Biochemist: The target is a sulfurtransferase from Pseudomonadota: MVPGRGRGVETVSDESSQLYVAGEPISLDAEGFLVDREHWFPEVAEALADRDGVQLGEDHWWLIEFVRDHHARYGNPPLMRVVVAEYRKRRPDSRGSRDLYRLFPDGPVREACRYGGLPKPDWCI

The starting nanobody, numbered sequentially along its chain, is: QVQLQESGGGLVQAGGSLRLSCAASGSHVDSRLLTWYRQAPGKQREWVATMISVLQNNYASSVEGRFTLSRDNAKNTVYLQMNSLKPEDTAVYYCNLLERGSLYWGQGTQVTVSS

Computed backbone of the complex, before any changes:
Amino acid sequence: MVPGRGRGVETVSDESSQLYVAGEPISLDAEGFLVDREHWFPEVAEALADRDGVQLGEDHWWLIEFVRDHHARYGNPPLMRVVVAEYRKRRPDSRGSRDLYRLFPDGPVREACRYGGLPKPDWCI
Amino acid sequence: QVQLQESGGGLVQAGGSLRLSCAASGSHVDSRLLTWYRQAPGKQREWVATMISVLQNNYASSVEGRFTLSRDNAKNTVYLQMNSLKPEDTAVYYCNLLERGSLYWGQGTQVTVSS
């Protein structure tokens, strides 16, 4: 629907950006995921969250750790339903996904993966 | 309660080697995120290296090729082998462990590299 656009239209944030964390330059893609996951360390997660106005607390780190462990075991992120079930074991009075979206407004699994230096989740359930 | 203790620091001439240890109690180091940082007087803390997964270690650009992480699960200890040391490696070295959503820090060990 956009004619005549060899110019200007692909101007979306297609440039990678660079973050400086504890003396290390960290390259990010246009969606804020690490380009080189071999440069991830825990302070990178804090720096990414800080850019979003999120201060990582114990519940944030729990989900980051959970998605990293799940990815290490299975090669993919956990389903949101699995995350909710495990979160309720940790917080029995939880309102499930509602509380997780308060922790991670742009999506609990997506953002925990992004802060945790993992690939963007790409499945639908 | 998780506790970390660094050791193995000392005075060494440039070009020399040291092996730092981070011994853990109250948690196991296998498959855990364990990170080394360093801080020289008057400078900000600098990342050195992280055990990312059972098969992968990540290193800061300034130490890659010279520093190597390893672990001994029987002793519940992570090692940082530091070779080809330079005066700019002089710092207090700290280990840090992520356990159940919490980060734990050791007290640090001094490394001094003389020219």
């Amino acid at each position: 629907m956009v004619p005549g656009r060899g110019r200007g239209v692909e101007t979306v944030s297609d440039e990678s950006s660079q973050l400086y964390v504890a003396g290390e330059p960290i390259s990010l893609d246009a969606e804020g995921f690490l380009v080189d996951r071999e440069h991830w360390f825990p302070e990178v997660a804090e720096a990414l969250a800080d850019r979003d106005g999120v201060q990582l607390g114990e519940d944030h780190w729990w989900l980051i750790e959970f998605v990293r462990d799940h990815h290490a075991r299975y090669g993919n992120p956990p389903l949101m339903r699995v995350v909710v079930a495990e979160y309720r074991k940790r917080r029995p009075d939880s309102r499930g996904s509602r509380d997780l979206y308060r922790l991670f407004p742009d999506g609990p699994v997506r953002e925990a993966c992004r802060y945790g230096g993992l690939p963007k989740p790409d499945w639908c359930i | 309660q998780v506790q970390l203790q660094e050791s193995g620091g000392g005075l060494v001439q440039a070009g020399g080697s040291l092996r730092l240890s981070c011994a853990a109690s109250g948690s196991h180091v296998d498959s855990r995120l364990l990170t080394w940082y360093r801080q020289a007087p008057g400078k900000q803390r600098e990342w050195v290296a992280t055990m990312i997964s059972v098969l992968q270690n990540n290193y800061a650009s300034s130490v890659e090729g010279r520093f190597t992480l390893s672990r001994d699960n029987a002793k519940n200890t992570v090692y940082l082998q530091m070779n080809s040391l330079k005066p700019e490696d002089t710092a207090v070295y700290y280990c840090n462990l992520l356990e159940r959503g919490s980060l734990y820090w050791g007290q640090g060990t001094q490394v001094t590299v003389s020219s």

Structural biologist: Every structure and binding outcome here is a prediction, with nothing measured.

Biochemist: What do the binder mutations T35A and R100D do?

Structural biologist: T35 grazes target P42, and R100's backbone hydrogen-bonds to target E65. Predicted binding is essentially unchanged, so the start remains the working design. CDR3 loses its hydrogen bonds to target E58 and E65, while binder Y37 gains one to target E43, perhaps compensating.

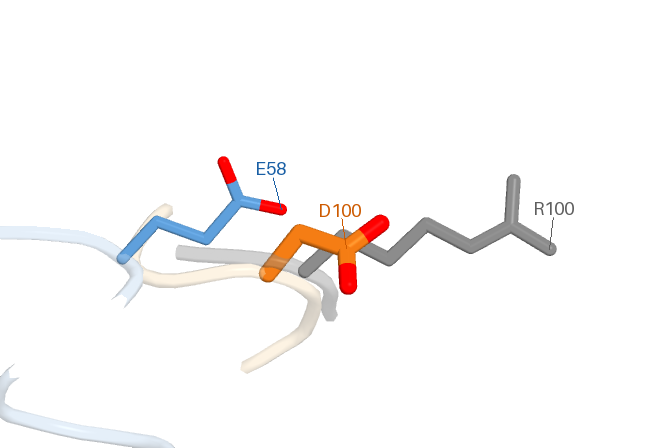
R100D near target E58, with the old binder overlaid on the new pose (old side chain gray, new orange, target blue). Only one of the repeated predictions is pictured each time, with dashes for its possible hydrogen bonds; the text goes by what most predictions agree on, which may be fewer bonds.

Biochemist: And N58T with G101Y?

Structural biologist: In CDR2, N58 hydrogen-bonds to the backbone of target R37, E38 and W40; G101's backbone bonds to target E65. Predicted binding is much weaker. No reliable pose emerges, so either mutation could be responsible.

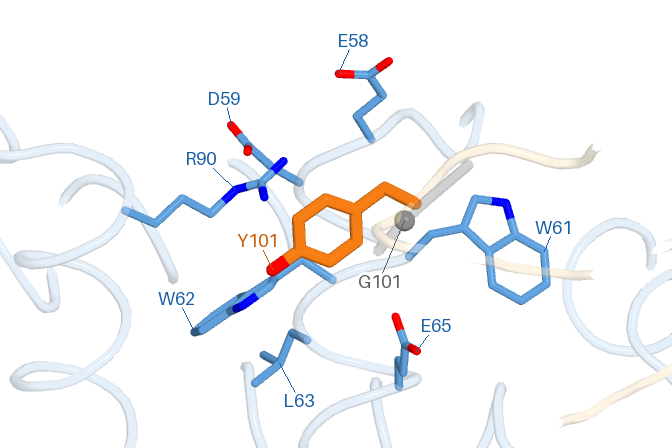
G101Y overlaid on the earlier pose, near target E58, W61 and E65.

Biochemist: What about N58E, Y59Q and E99I?

Structural biologist: N58 grips the target backbone, whereas Y59 and E99 only brush target H39 and E65, respectively. This variant greatly underperforms in silico. Its placement is uncertain, but glutamate cannot donate hydrogen bonds as asparagine does, and target E38 may repel it.

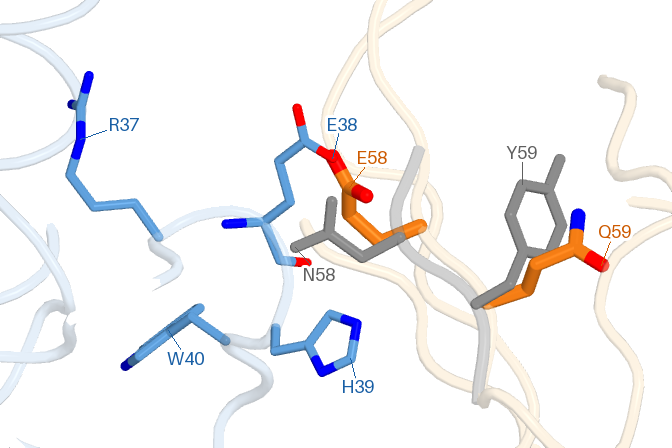
N58E and Y59Q beside target R37, E38, H39 and W40.

Biochemist: How do D30S, L33I and I52F fare?

Structural biologist: D30 has no lasting contact, L33 rests against target W40 and R68, and I52 against W40. Predicted binding is much stronger, and this becomes the working design. I33 meets target W40 and P42, F52 spans W40 and R68, and S30 stays free. Binder Y37 adds a hydrogen bond to target E43, and T50 settles against target F41. An aromatic ring plausibly suits the flat faces of tryptophan and arginine, though no single mutation can be credited.

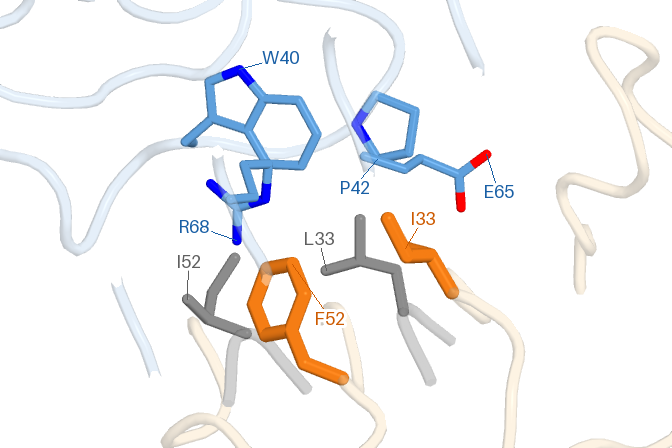
L33I and I52F with target W40, P42, E65 and R68.

Biochemist: From there, what happens with N58R and L98Y?

Structural biologist: N58 bonds to the backbone of target R37 and W40, and L98 nestles against target P42 and W61. The pair is predicted to be very harmful. There is no dependable pose; both larger side chains may crowd their sites.

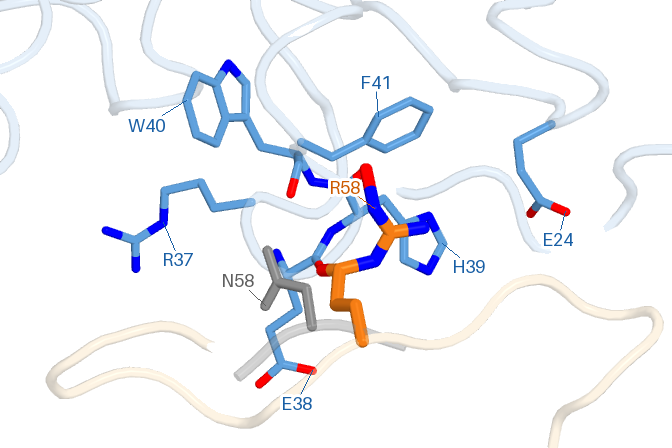
N58R among target R37, E38, H39 and W40.

Biochemist: And R100P with G101F, in CDR3?

Structural biologist: Both old residues skim target E58, and G101 also skims W61. The pair is predicted to be harmless, but is not kept. F101 leans on target E58, an acidic partner that probably offers a phenyl ring little.

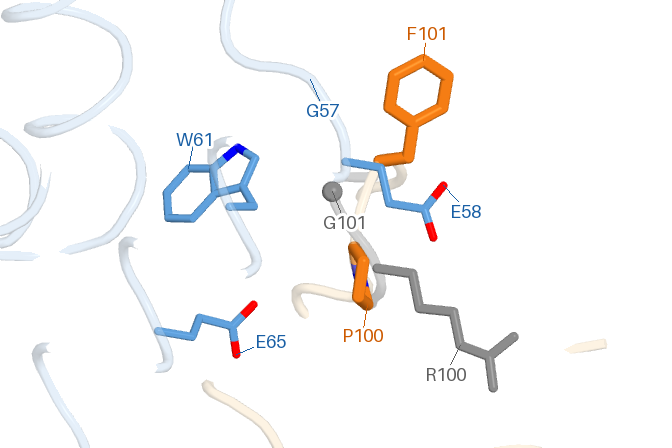
R100P and G101F near target E58, W61 and E65.

Biochemist: What of I33T, T50R and L98F?

Structural biologist: The old residues together cover target W40, F41, P42 and W61. These mutations are predicted to destabilize the complex severely. No trustworthy pose remains, but added polarity, charge and bulk could all disturb this hydrophobic patch.

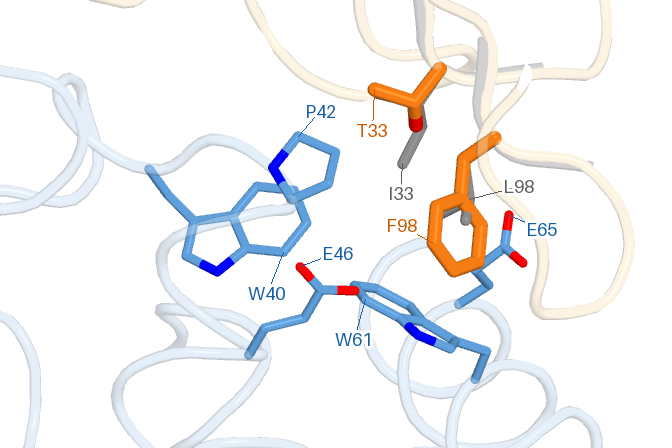
I33T and L98F overlaid on the earlier pose, near target W40, P42 and W61.

Biochemist: How about L55F, N58S and R100L?

Structural biologist: L55 contacts target A72, N58 holds the target backbone, and R100 grazes target E58. Predicted binding is reduced. F55 additionally reaches target R68 and L118, but S58 keeps only the bond to W40, and binder T50 leaves target F41. Serine may be too short to replace asparagine.

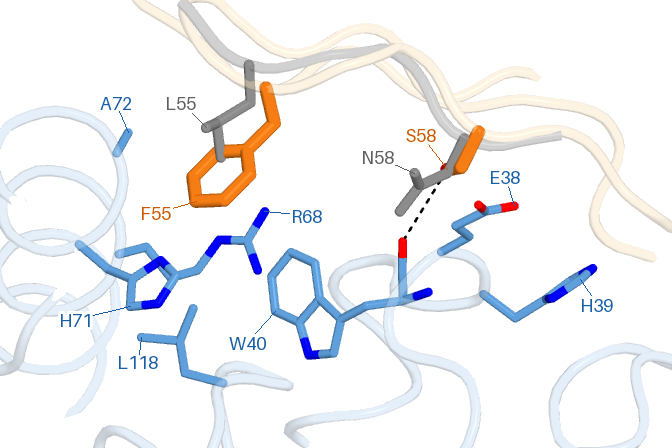
N58S and L55F with target W40, R68, A72 and L118.

Biochemist: And I33L with L55W?

Structural biologist: I33 sits against target W40 and P42, and L55 against A72. Predicted binding is far weaker. W55 covers target H71, A72 and L118, but L33 misses P42, and binder Y37, W47 and T50 each lose packing. Accommodating tryptophan at the edge may loosen the centre.

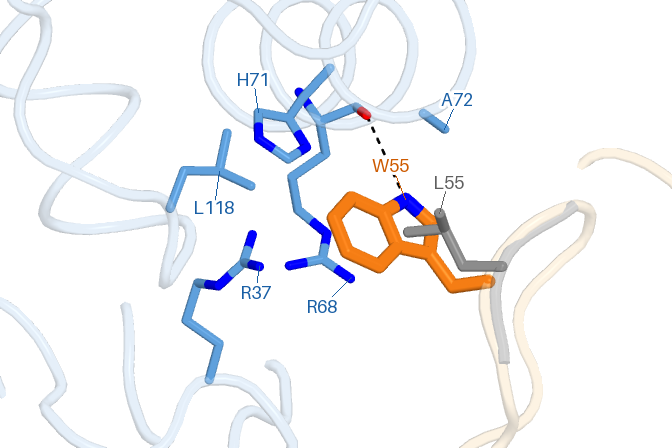
L55W beside target H71, A72 and L118.

Biochemist: What do F52V and N58H give?

Structural biologist: F52 lies against target W40 and R68, with N58 bonding to the nearby backbone. Predicted binding is about unchanged, and the working design stays. V52 retains only W40, while H58 packs against target E38 and W40 and bonds to their backbone. Histidine's ring nitrogens can apparently stand in for the amide.

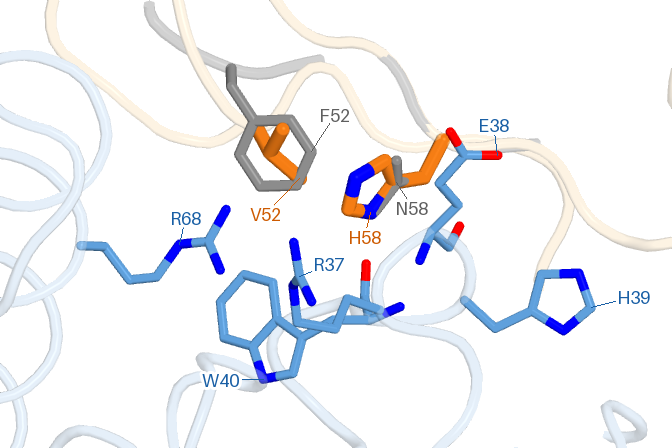
F52V and N58H with target E38, W40 and R68.

Biochemist: What about I33R and L55F?

Structural biologist: I33 covers target W40 and P42, and L55 touches A72. The variant underperforms badly in silico, with no settled pose. Since an earlier variant containing F55 suffers less, I suspect the arginine, which brings charge to a nonpolar patch near target R68.

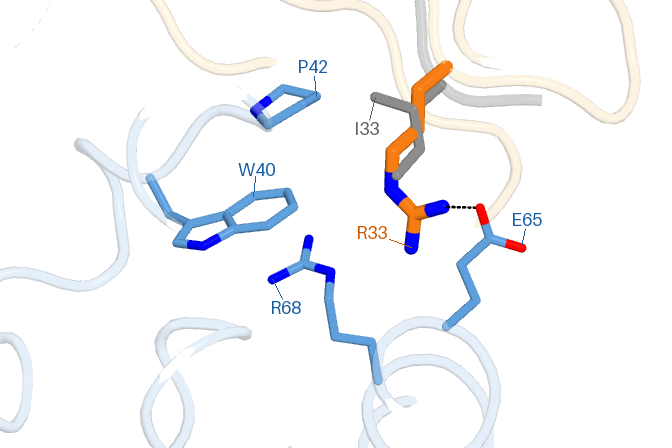
I33R among target W40, P42, E65 and R68.

Biochemist: And R100G with L103H?

Structural biologist: R100 and L103 make only glancing contact with target E58 and E46, respectively. Predicted binding is improved, and both mutations join the working design. H103 rests against target E46 and hydrogen-bonds to it, which leucine's side chain cannot do. That may explain the gain, although G100, still hardly in contact, could help by freeing the loop.

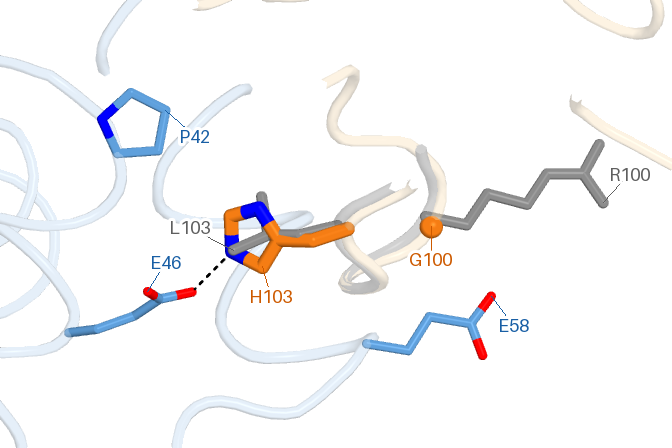
R100G and L103H near target P42, E46 and E58.

Biochemist: How do I33N, T35V and L55K compare?

Structural biologist: I33 lies on target W40 and P42, T35 brushes P42, and L55 meets A72. Predicted binding is weaker. V35 gains packing against target P42, but N33 scarcely reaches either partner, and K55 sits near target R68. Lost hydrophobic contact and charge repulsion probably both contribute.

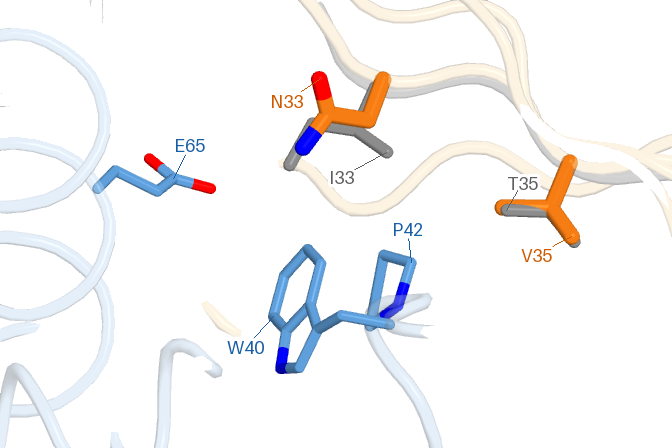
I33N and T35V beside target W40, P42 and E65.

Biochemist: What happens with F52Q, N58W and G100N?

Structural biologist: F52 contacts target W40 and R68, N58 bonds to the target backbone, and G100 skims target E58. The combination is predicted to be highly destabilizing. The pose shifts, and Q52 bonds to target R68 and N100's backbone to E65 and R90. However, W58 hardly makes contact, and binder W47 loses its backbone bond to target A22. Tryptophan may be too bulky here.

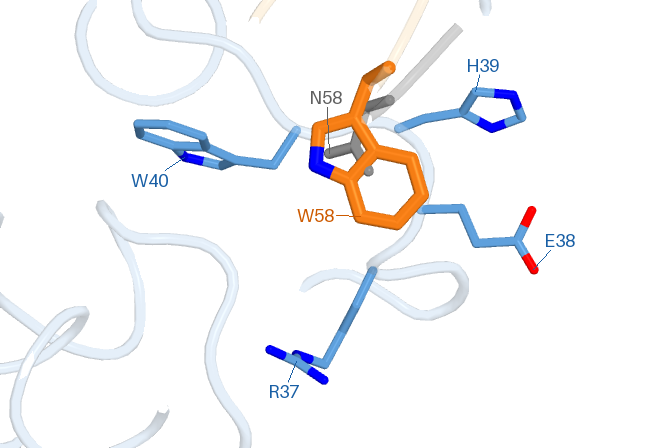
N58W near target R37, E38, H39 and W40.

Biochemist: And I33L, V54I and N58Y?

Structural biologist: I33 meets target W40 and P42, V54 grazes A72, and N58 anchors the target backbone. Predicted binding is sharply reduced. L33 and I54 keep similar contacts, while Y58 lies against target E38 and W40 without hydrogen bonding, and binder S61's backbone bond to target E24 disappears. Packing seemingly cannot replace those bonds.

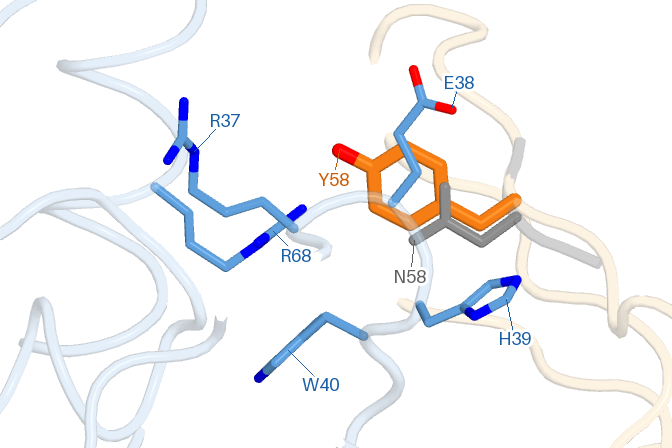
N58Y beside target R37, E38, H39 and W40.

Biochemist: What about F52T, N58D and G101Q?

Structural biologist: F52 spans target W40 and R68, N58 makes its backbone bonds, and G101 brushes target E58 and W61. This set is predicted to be very harmful. Without a credible pose the cause is unclear, though aspartate removes a hydrogen-bond donor and adds negative charge near target E38.

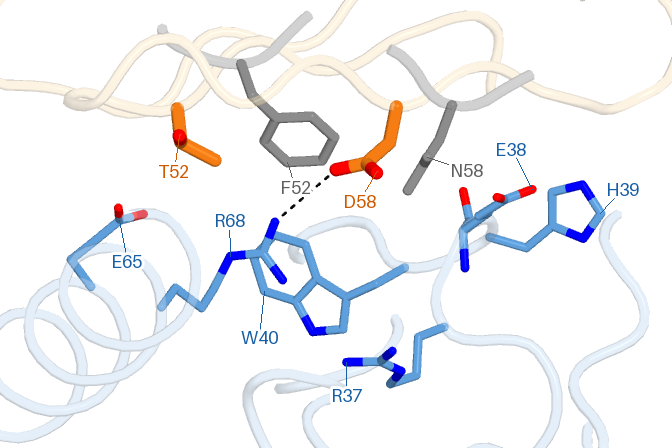
F52T and N58D with target R37, E38, W40 and R68.

Biochemist: Which design comes out best overall?

Structural biologist: The one carrying D30S, L33I, I52F, R100G and L103H, with a confidently modelled interface and far stronger predicted binding than the start: QVQLQESGGGLVQAGGSLRLSCAASGSHVSSRILTWYRQAPGKQREWVATMFSVLQNNYASSVEGRFTLSRDNAKNTVYLQMNSLKPEDTAVYYCNLLEGGSHYWGQGTQVTVSS

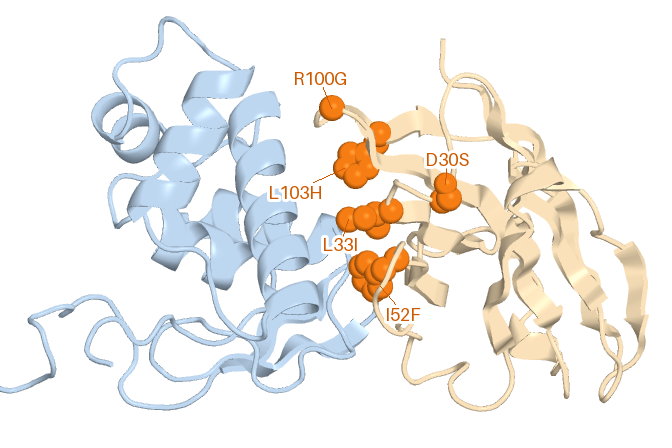
The whole final complex, target pale blue and binder pale orange, with side chains that differ from the start as orange spheres.

Biochemist: So what does this target want from a binder?

Structural biologist: The predictions favor hydrophobic cover over target W40, F41, P42 and W61, supplied by binder I33, T50, F52 and L98. At binder position 58 they favor a side chain that hydrogen-bonds to several backbone groups: asparagine, or possibly histidine. The framework contributes too, with Y37 and R45 engaging target E43, W47 bonding to A22, and S61 to E24. A polar partner for target E46, such as H103, appears useful, while binder position 100 is permissive.

Because the mutations come in groups, the cautions are inferences: avoid polar or charged residues at binder position 33, charged or very bulky ones at 58, positive charge near target R68, and extra bulk at 55 that costs central packing.